# Mutations in an antibody Fv directed at ribonuclease P protein

The binder covers a face of the Clostridiaceae ribonuclease P protein component where strands expose nonpolar side chains, bordered by lysine-bearing helices. All structures and effects described here are computed, and none has been confirmed by experiment.

Target sequence: MKETLRLRDKKVFGRIYKKGSSLANKYLVLFFMKNDLDVNRVGFIASKKVGKSTVRNRARRLMKESFRKFEIQLEKGYDIVIIARKNIVDVSGNDVDKAMKHALKKSKLLK

Starting Fv: VH: QVQLVQSGGEVKKPGASVKVSCKASGYDDDFYFISWVRQAPGQGLEWMGWILVDLDMANYEQKFQGRVTMTTDTSTGTAYMELRSLTSDDTAVYYCARYDPYYPDGEPNENPMVWGQGTTVTVSS VL: DIQLTQSPDSLAVSLGERATINCKSSQSLLSRHTGKNYLAWYQQKPGQPPKLLIYWTTKRQSGVPDRFSGSGSGTDFTLTISSLQAEDVAVYYCQQHFLHQWTFGGGTKVDIK

The predicted pose of the binder on its target:
């Protein structure tokens, strides 16, 4: 079973933003595009608008933990970037799970 | 409600640069695209590029690559478009437009695209 | 790059009659992931910015009269004004935003016959 890899390359992020699809809800923005691989790659972004470094680190952690819960159910072969919205700072992991499932389902990335 | 207010019209000489501002107000959304579109007199709409406001990352149409710079000031909610090496062919109304890919539970954003009022730039010798 | 071709370039229609404007895309605007066709229609009057009429092919923007309707899928799209009014004299543009890189049609000028 091939596991999701982490995206950290800014050039790859830029390509996804330029050529991929996007979908947003109250707590996150999802960018995604088909890659030429048989695995998914995922990156997590929290910008300065989310808060200071401790707040941004928490936001990224919440999204990472939430994403892992759906990982086995995902379609393969996608590059995915998940961006925290400002409102994420005031919610629980359960709220992030609902938002994550919504974004992944509406983008048809969940099987 | 979202409003985009642009800077006032400008008259420039060939070879100069122009920097148009676009301020978003009345909406506390933290993620969106700002596209820049221009329209020469009597002509259609021409897309110039976009900037992702929060990420300060821009993408330019090939025709403008090298002559245009798009930036943001997130503390004021203002986007900027600078066009360099102006010619008379750059005489146009320049618009900013906001696009939010917001897709709530089964109900899309009712106002996904909001336009500024336009900024007239006249390039004359 | 996605190209949009509008037809006709100009159209004269009697008051109260139907006006039909076509837009053809060089590539499908249907997202298999969202199920939406990313095609919008704008109305522009002299000295004004474009006004959004229709997005996602069929969704009417709030405040737009129901005589404006959009249809189509994939590469072929239509804007219909079911009963043309005097205030509908304008230039109409189709626009795609499938990959966030916008393309506009060349415009259709609608006049009263």

Numbering is sequential along each chain. Binder residues are marked heavy-chain or light-chain.

## Heavy-chain F33N

Heavy-chain F33, in CDR-H1, rests against target F31. F33N seems to diminish predicted affinity greatly. The variant has no reliable pose, so its contacts are unknown, but a small amide is probably a poor substitute for an aromatic ring.

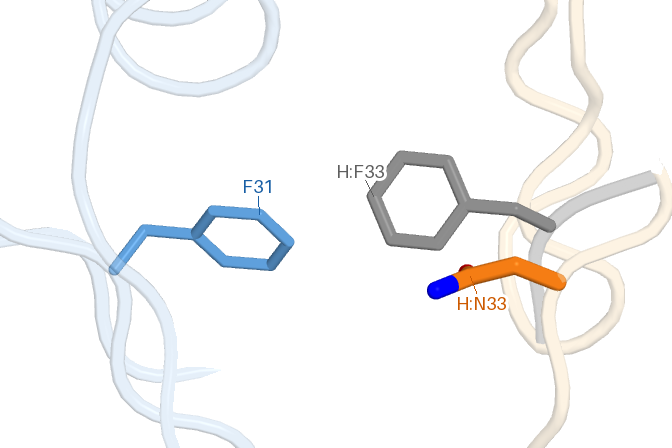
Heavy-chain F33N beside target F31, with the old side chain gray, the new one orange and target residues blue. These views use one predicted model apiece and draw its polar contacts as dashes; the text follows the consensus of the predictions, so the two can differ.

## Heavy-chain F33V

Valine replaces the same ring next to target F31. The F33V variant is predicted to be a much weaker binder than the starting design. Again the complex cannot be placed with confidence, which suggests that nonpolar character is insufficient without phenylalanine's size or shape.

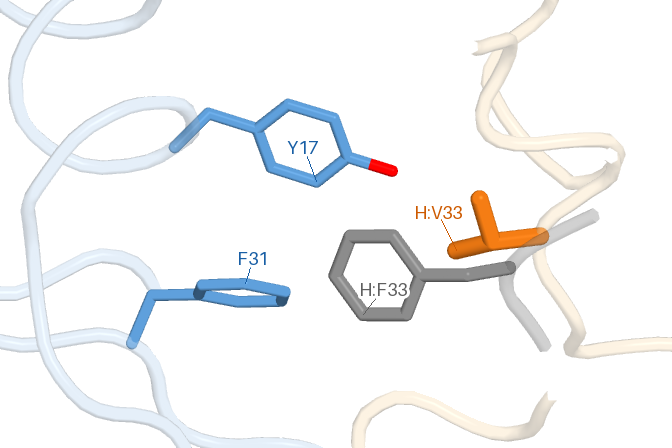
Heavy-chain F33V with target Y17 and F31.

## Light-chain S31N

Light-chain S31, in CDR-L1, makes no consistent contact with the target. In the modelled complex, S31N is an affinity-enhancing change and is carried forward. The asparagine hydrogen-bonds to target S21, plausibly because it reaches farther than serine. Heavy-chain D105 also comes to lie against target H102.

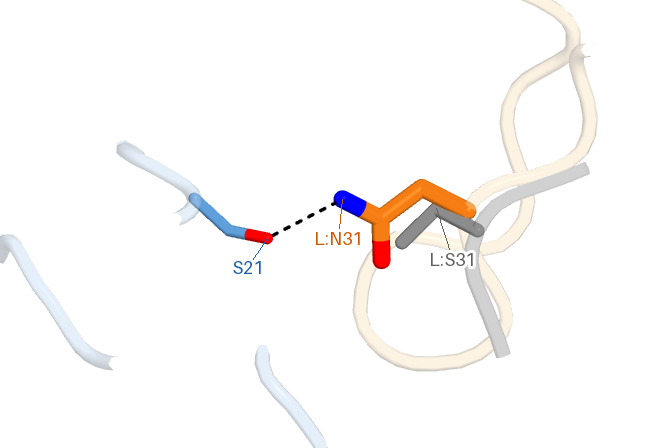
Light-chain S31N with target S21.

## Light-chain H100R

Light-chain H100, in CDR-L3, hydrogen-bonds to target S22 and touches target F31. Carrying H100R, the binder is predicted to bind better than the best design so far, and the mutation is kept. Arginine retains the F31 contact and hydrogen-bonds to the backbone of target I16, Y17 and G20. Its long, donor-rich side chain probably suits the carbonyls exposed at this helix end. The gain comes despite a lost salt bridge between heavy-chain D100 and target R85.

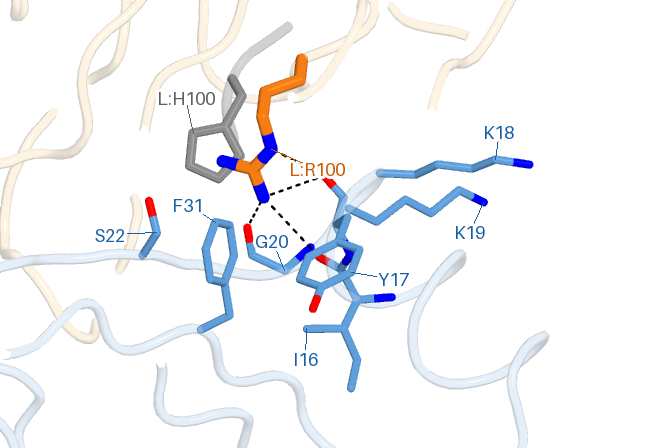
Light-chain H100R with target I16 through G20, S22 and F31.

## Light-chain H33F

Light-chain H33, in CDR-L1, lies against target F32, Y78 and S107, hydrogen-bonding to Y78 and the S107 backbone. H33F seems to leave predicted affinity intact and is not adopted. Phenylalanine keeps the F32 and Y78 contacts without the hydrogen bonds, so ring packing may be what matters here.

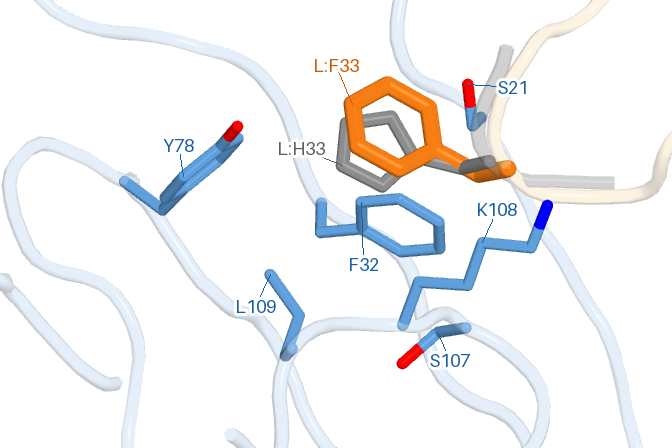
Light-chain H33F with target residues including F32, Y78 and S107.

## Heavy-chain D54G

Heavy-chain D54, in CDR-H2, hydrogen-bonds to target S47 and touches target K49. The D54G variant is about equal to the best design so far in predicted binding, and aspartate stays. Glycine forms a main-chain hydrogen bond with target K48, and heavy-chain Y103 gains one to target R85. These may offset the missing side chain.

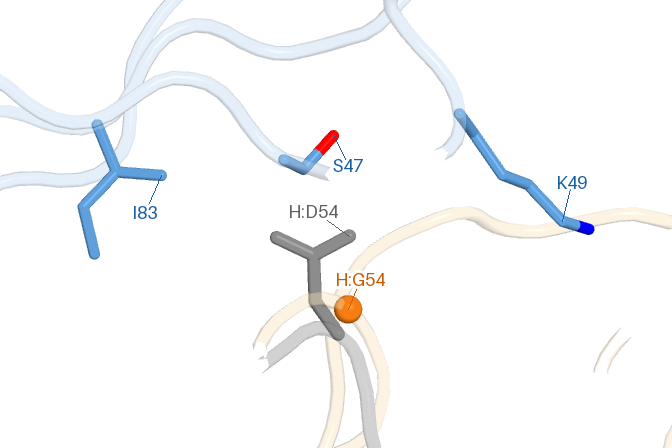
Heavy-chain D54G with target S47, K49 and I83.

## Heavy-chain F31I + heavy-chain L55I + light-chain L99Y

Heavy-chain F31 (CDR-H1) contacts target V29 and I83, heavy-chain L55 (CDR-H2) contacts target Y17, and light-chain L99 (CDR-L3) contacts target K19. Together, the mutations are predicted to be affinity-enhancing, and all three are carried forward.

Heavy-chain I31 adds target S47 to its contacts, heavy-chain I55 shifts to target I83, and light-chain Y99 stays on target K19. Nearby, heavy-chain D28 gains a salt bridge to target K49, heavy-chain D30 a hydrogen bond to target S47, and heavy-chain F33 a contact with target Y17. Branched side chains may fit better around target I83, although this variant cannot apportion the credit.

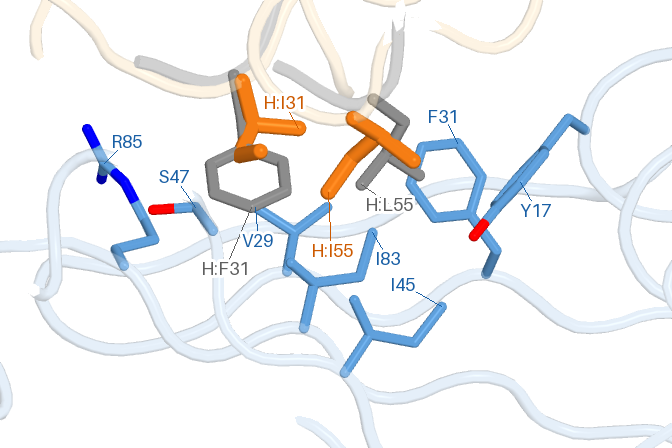
Heavy-chain F31I and L55I with target residues including Y17, V29, S47 and I83.

## Heavy-chain D54G in the updated background

Heavy-chain D54 now touches only target K49. Carrying D54G, this binder is expected to bind worse than the best design so far, and aspartate again stays. Glycine makes the same main-chain bond to target K48, but the salt bridge from heavy-chain D28 to target K49 disappears, as do some CDR-H3 contacts. The cost of glycine apparently depends on the surrounding interactions.

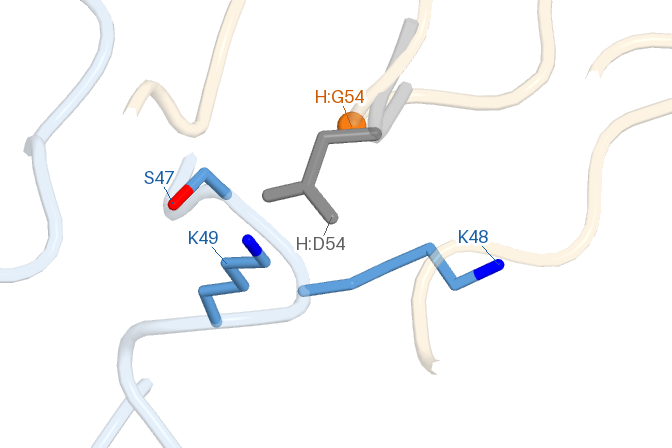
Heavy-chain D54G with target S47, K48 and K49.

## Heavy-chain Y103Q

Heavy-chain Y103, in CDR-H3, sits against target A24 and R85 and hydrogen-bonds to the latter. Y103Q seems to diminish predicted affinity and is set aside. Glutamine finds no lasting contact, and heavy-chain Y102 loses its backbone hydrogen bonds to target S22 and A24. The ring likely helps seat the loop along this strand.

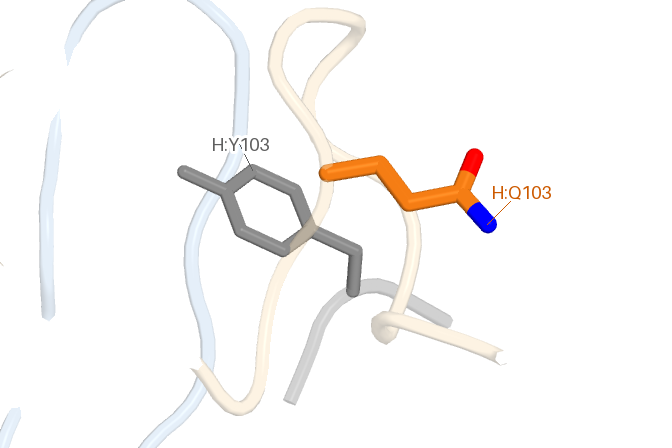
Heavy-chain Y103Q, with the previous binder laid onto the new pose and no target residue near enough to draw.

## Light-chain R32N

Light-chain R32, in CDR-L1, hydrogen-bonds through its backbone to target K108. The R32N variant is computed to be a weaker binder than the best design so far and is dropped. Asparagine only grazes K108, and heavy-chain Y102 loses its bonds to target S22 and A24. Since the original bond uses the backbone, the contacts do not explain the preference for arginine.

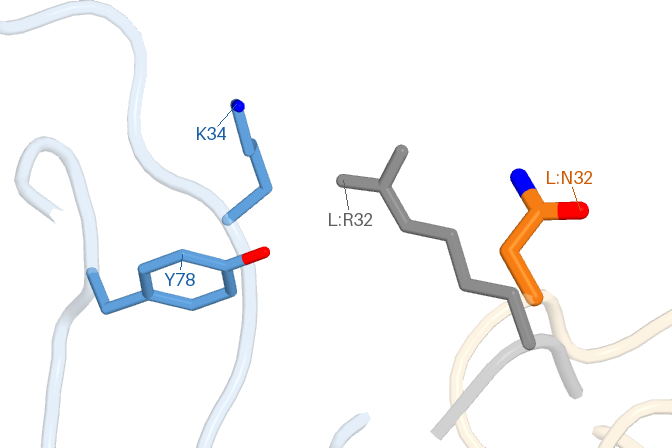
Light-chain R32N with target K34 and Y78.

## Heavy-chain P101S

Heavy-chain P101, in CDR-H3, nestles against target A24 and V29. In the modelled complex, P101S is an affinity-reducing change and is not kept. Serine merely brushes target S22, and the strand bonds of heavy-chain Y102 are again lost. A small polar group probably fills this nonpolar spot poorly.

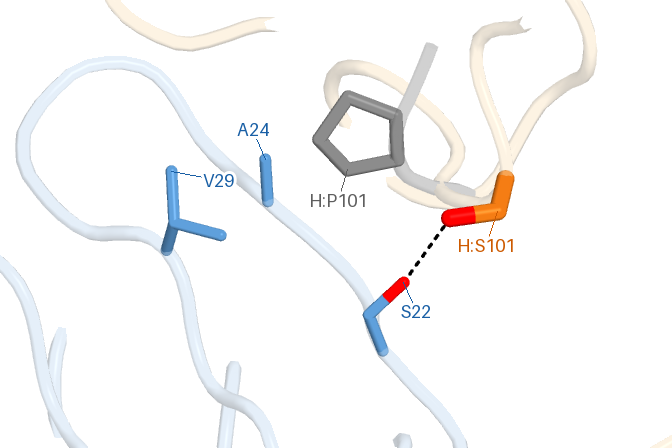
Heavy-chain P101S with target S22, A24 and V29.

## Heavy-chain P101I

Isoleucine replaces the same proline beside target A24 and V29. Carrying P101I, the binder is predicted to bind much like the best design so far, so proline remains. Isoleucine keeps both contacts and also reaches target S22, L23 and F31, while heavy-chain Y102 loses its bond to S22. Nonpolar packing thus appears more important than the proline ring itself.

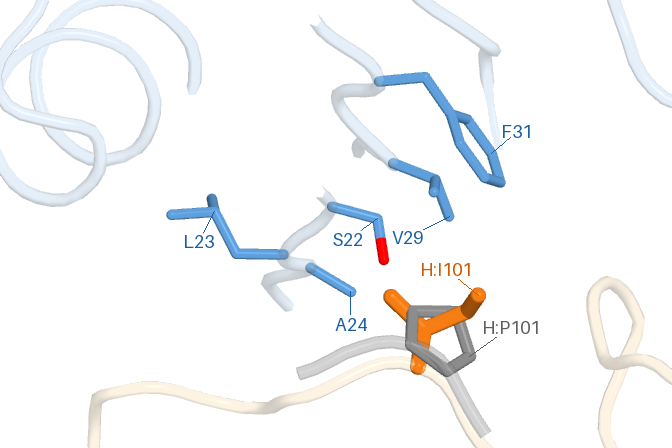
Heavy-chain P101I with target S22, L23, A24, V29 and F31.

## Heavy-chain I31F

Heavy-chain I31 contacts target V29, S47 and I83, and I31F restores the starting residue. The mutation seems to diminish predicted affinity greatly, so isoleucine stays. Phenylalanine trades target S47 for target F31, while heavy-chain D28, D30 and D56 lose polar interactions with target K86, S47 and K48, respectively. The bulkier ring may displace these acidic neighbours. This reversion isolates heavy-chain I31 as important in the present background.

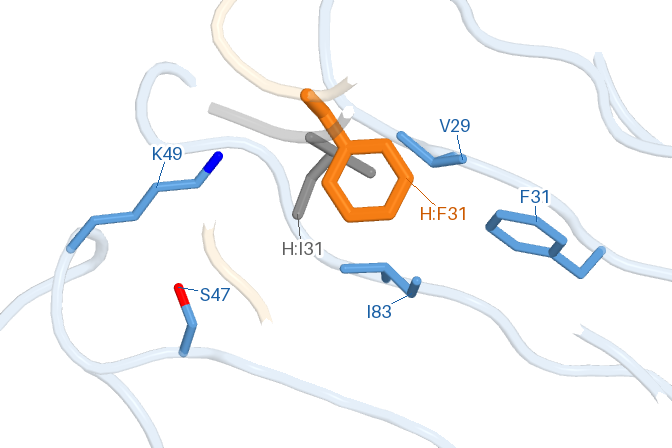
Heavy-chain I31F with target V29, F31, S47, K49 and I83.

## Heavy-chain F33Y + L52W + Y102D

Heavy-chain F33 contacts target Y17 and F31, and heavy-chain L52 (CDR-H2) contacts target Y17. Heavy-chain Y102 (CDR-H3) lies on target L23, with backbone bonds to target S22 and A24. The combined variant is predicted to be a far weaker binder than the best design so far and is discarded.

Heavy-chain Y33 has no stable contact, while heavy-chain W52 now touches target Y17 and F31 and hydrogen-bonds to the Y17 backbone. Heavy-chain D102 keeps main-chain pairing but loses target L23. Crowding by tryptophan or the loss of ring packing could be responsible, but no mutation can be singled out.

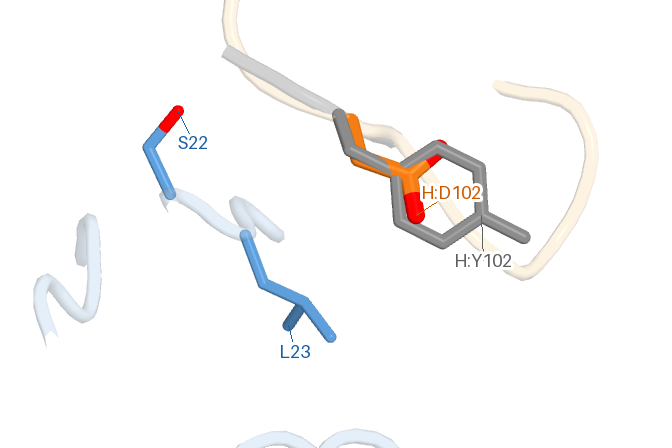
Heavy-chain Y102D with target S22 and L23.

## Overall design and target preferences

The best design carries heavy-chain F31I + L55I and light-chain S31N + L99Y + H100R. It is predicted to bind far better than the starting Fv, with a confidently modelled interface.

Final Fv: VH: QVQLVQSGGEVKKPGASVKVSCKASGYDDDIYFISWVRQAPGQGLEWMGWILVDIDMANYEQKFQGRVTMTTDTSTGTAYMELRSLTSDDTAVYYCARYDPYYPDGEPNENPMVWGQGTTVTVSS VL: DIQLTQSPDSLAVSLGERATINCKSSQSLLNRHTGKNYLAWYQQKPGQPPKLLIYWTTKRQSGVPDRFSGSGSGTDFTLTISSLQAEDVAVYYCQQHFYRQWTFGGGTKVDIK

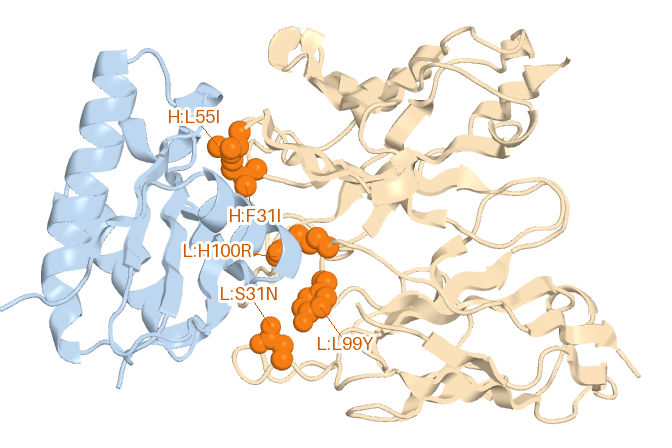
The final complex, with the target pale blue, the binder pale orange and side chains that differ from the start as orange spheres.

The predictions favor well-fitted nonpolar groups at the centre of this face: phenylalanine at heavy-chain 33 against target Y17 and F31, isoleucine at heavy-chain 31 against target V29 and I83, and proline or isoleucine at heavy-chain 101. Tyrosine at heavy-chain 103 appears to support the pairing of CDR-H3 with the target strand at S22 to A24.

At the margins, they favor asparagine at light-chain 31 for target S21, and arginine at light-chain 100 for the backbone around target Y17 and G20. Light-chain 33 accepts histidine or phenylalanine. Heavy-chain D28, D29, D30 and D56 complement target K48, K49, R85 and K86 in the model, although none is tested by mutation.

The predictions argue against small residues at heavy-chain 33, phenylalanine at heavy-chain 31, serine at heavy-chain 101, glutamine at heavy-chain 103, asparagine at light-chain 32 and, in the final background, glycine at heavy-chain 54.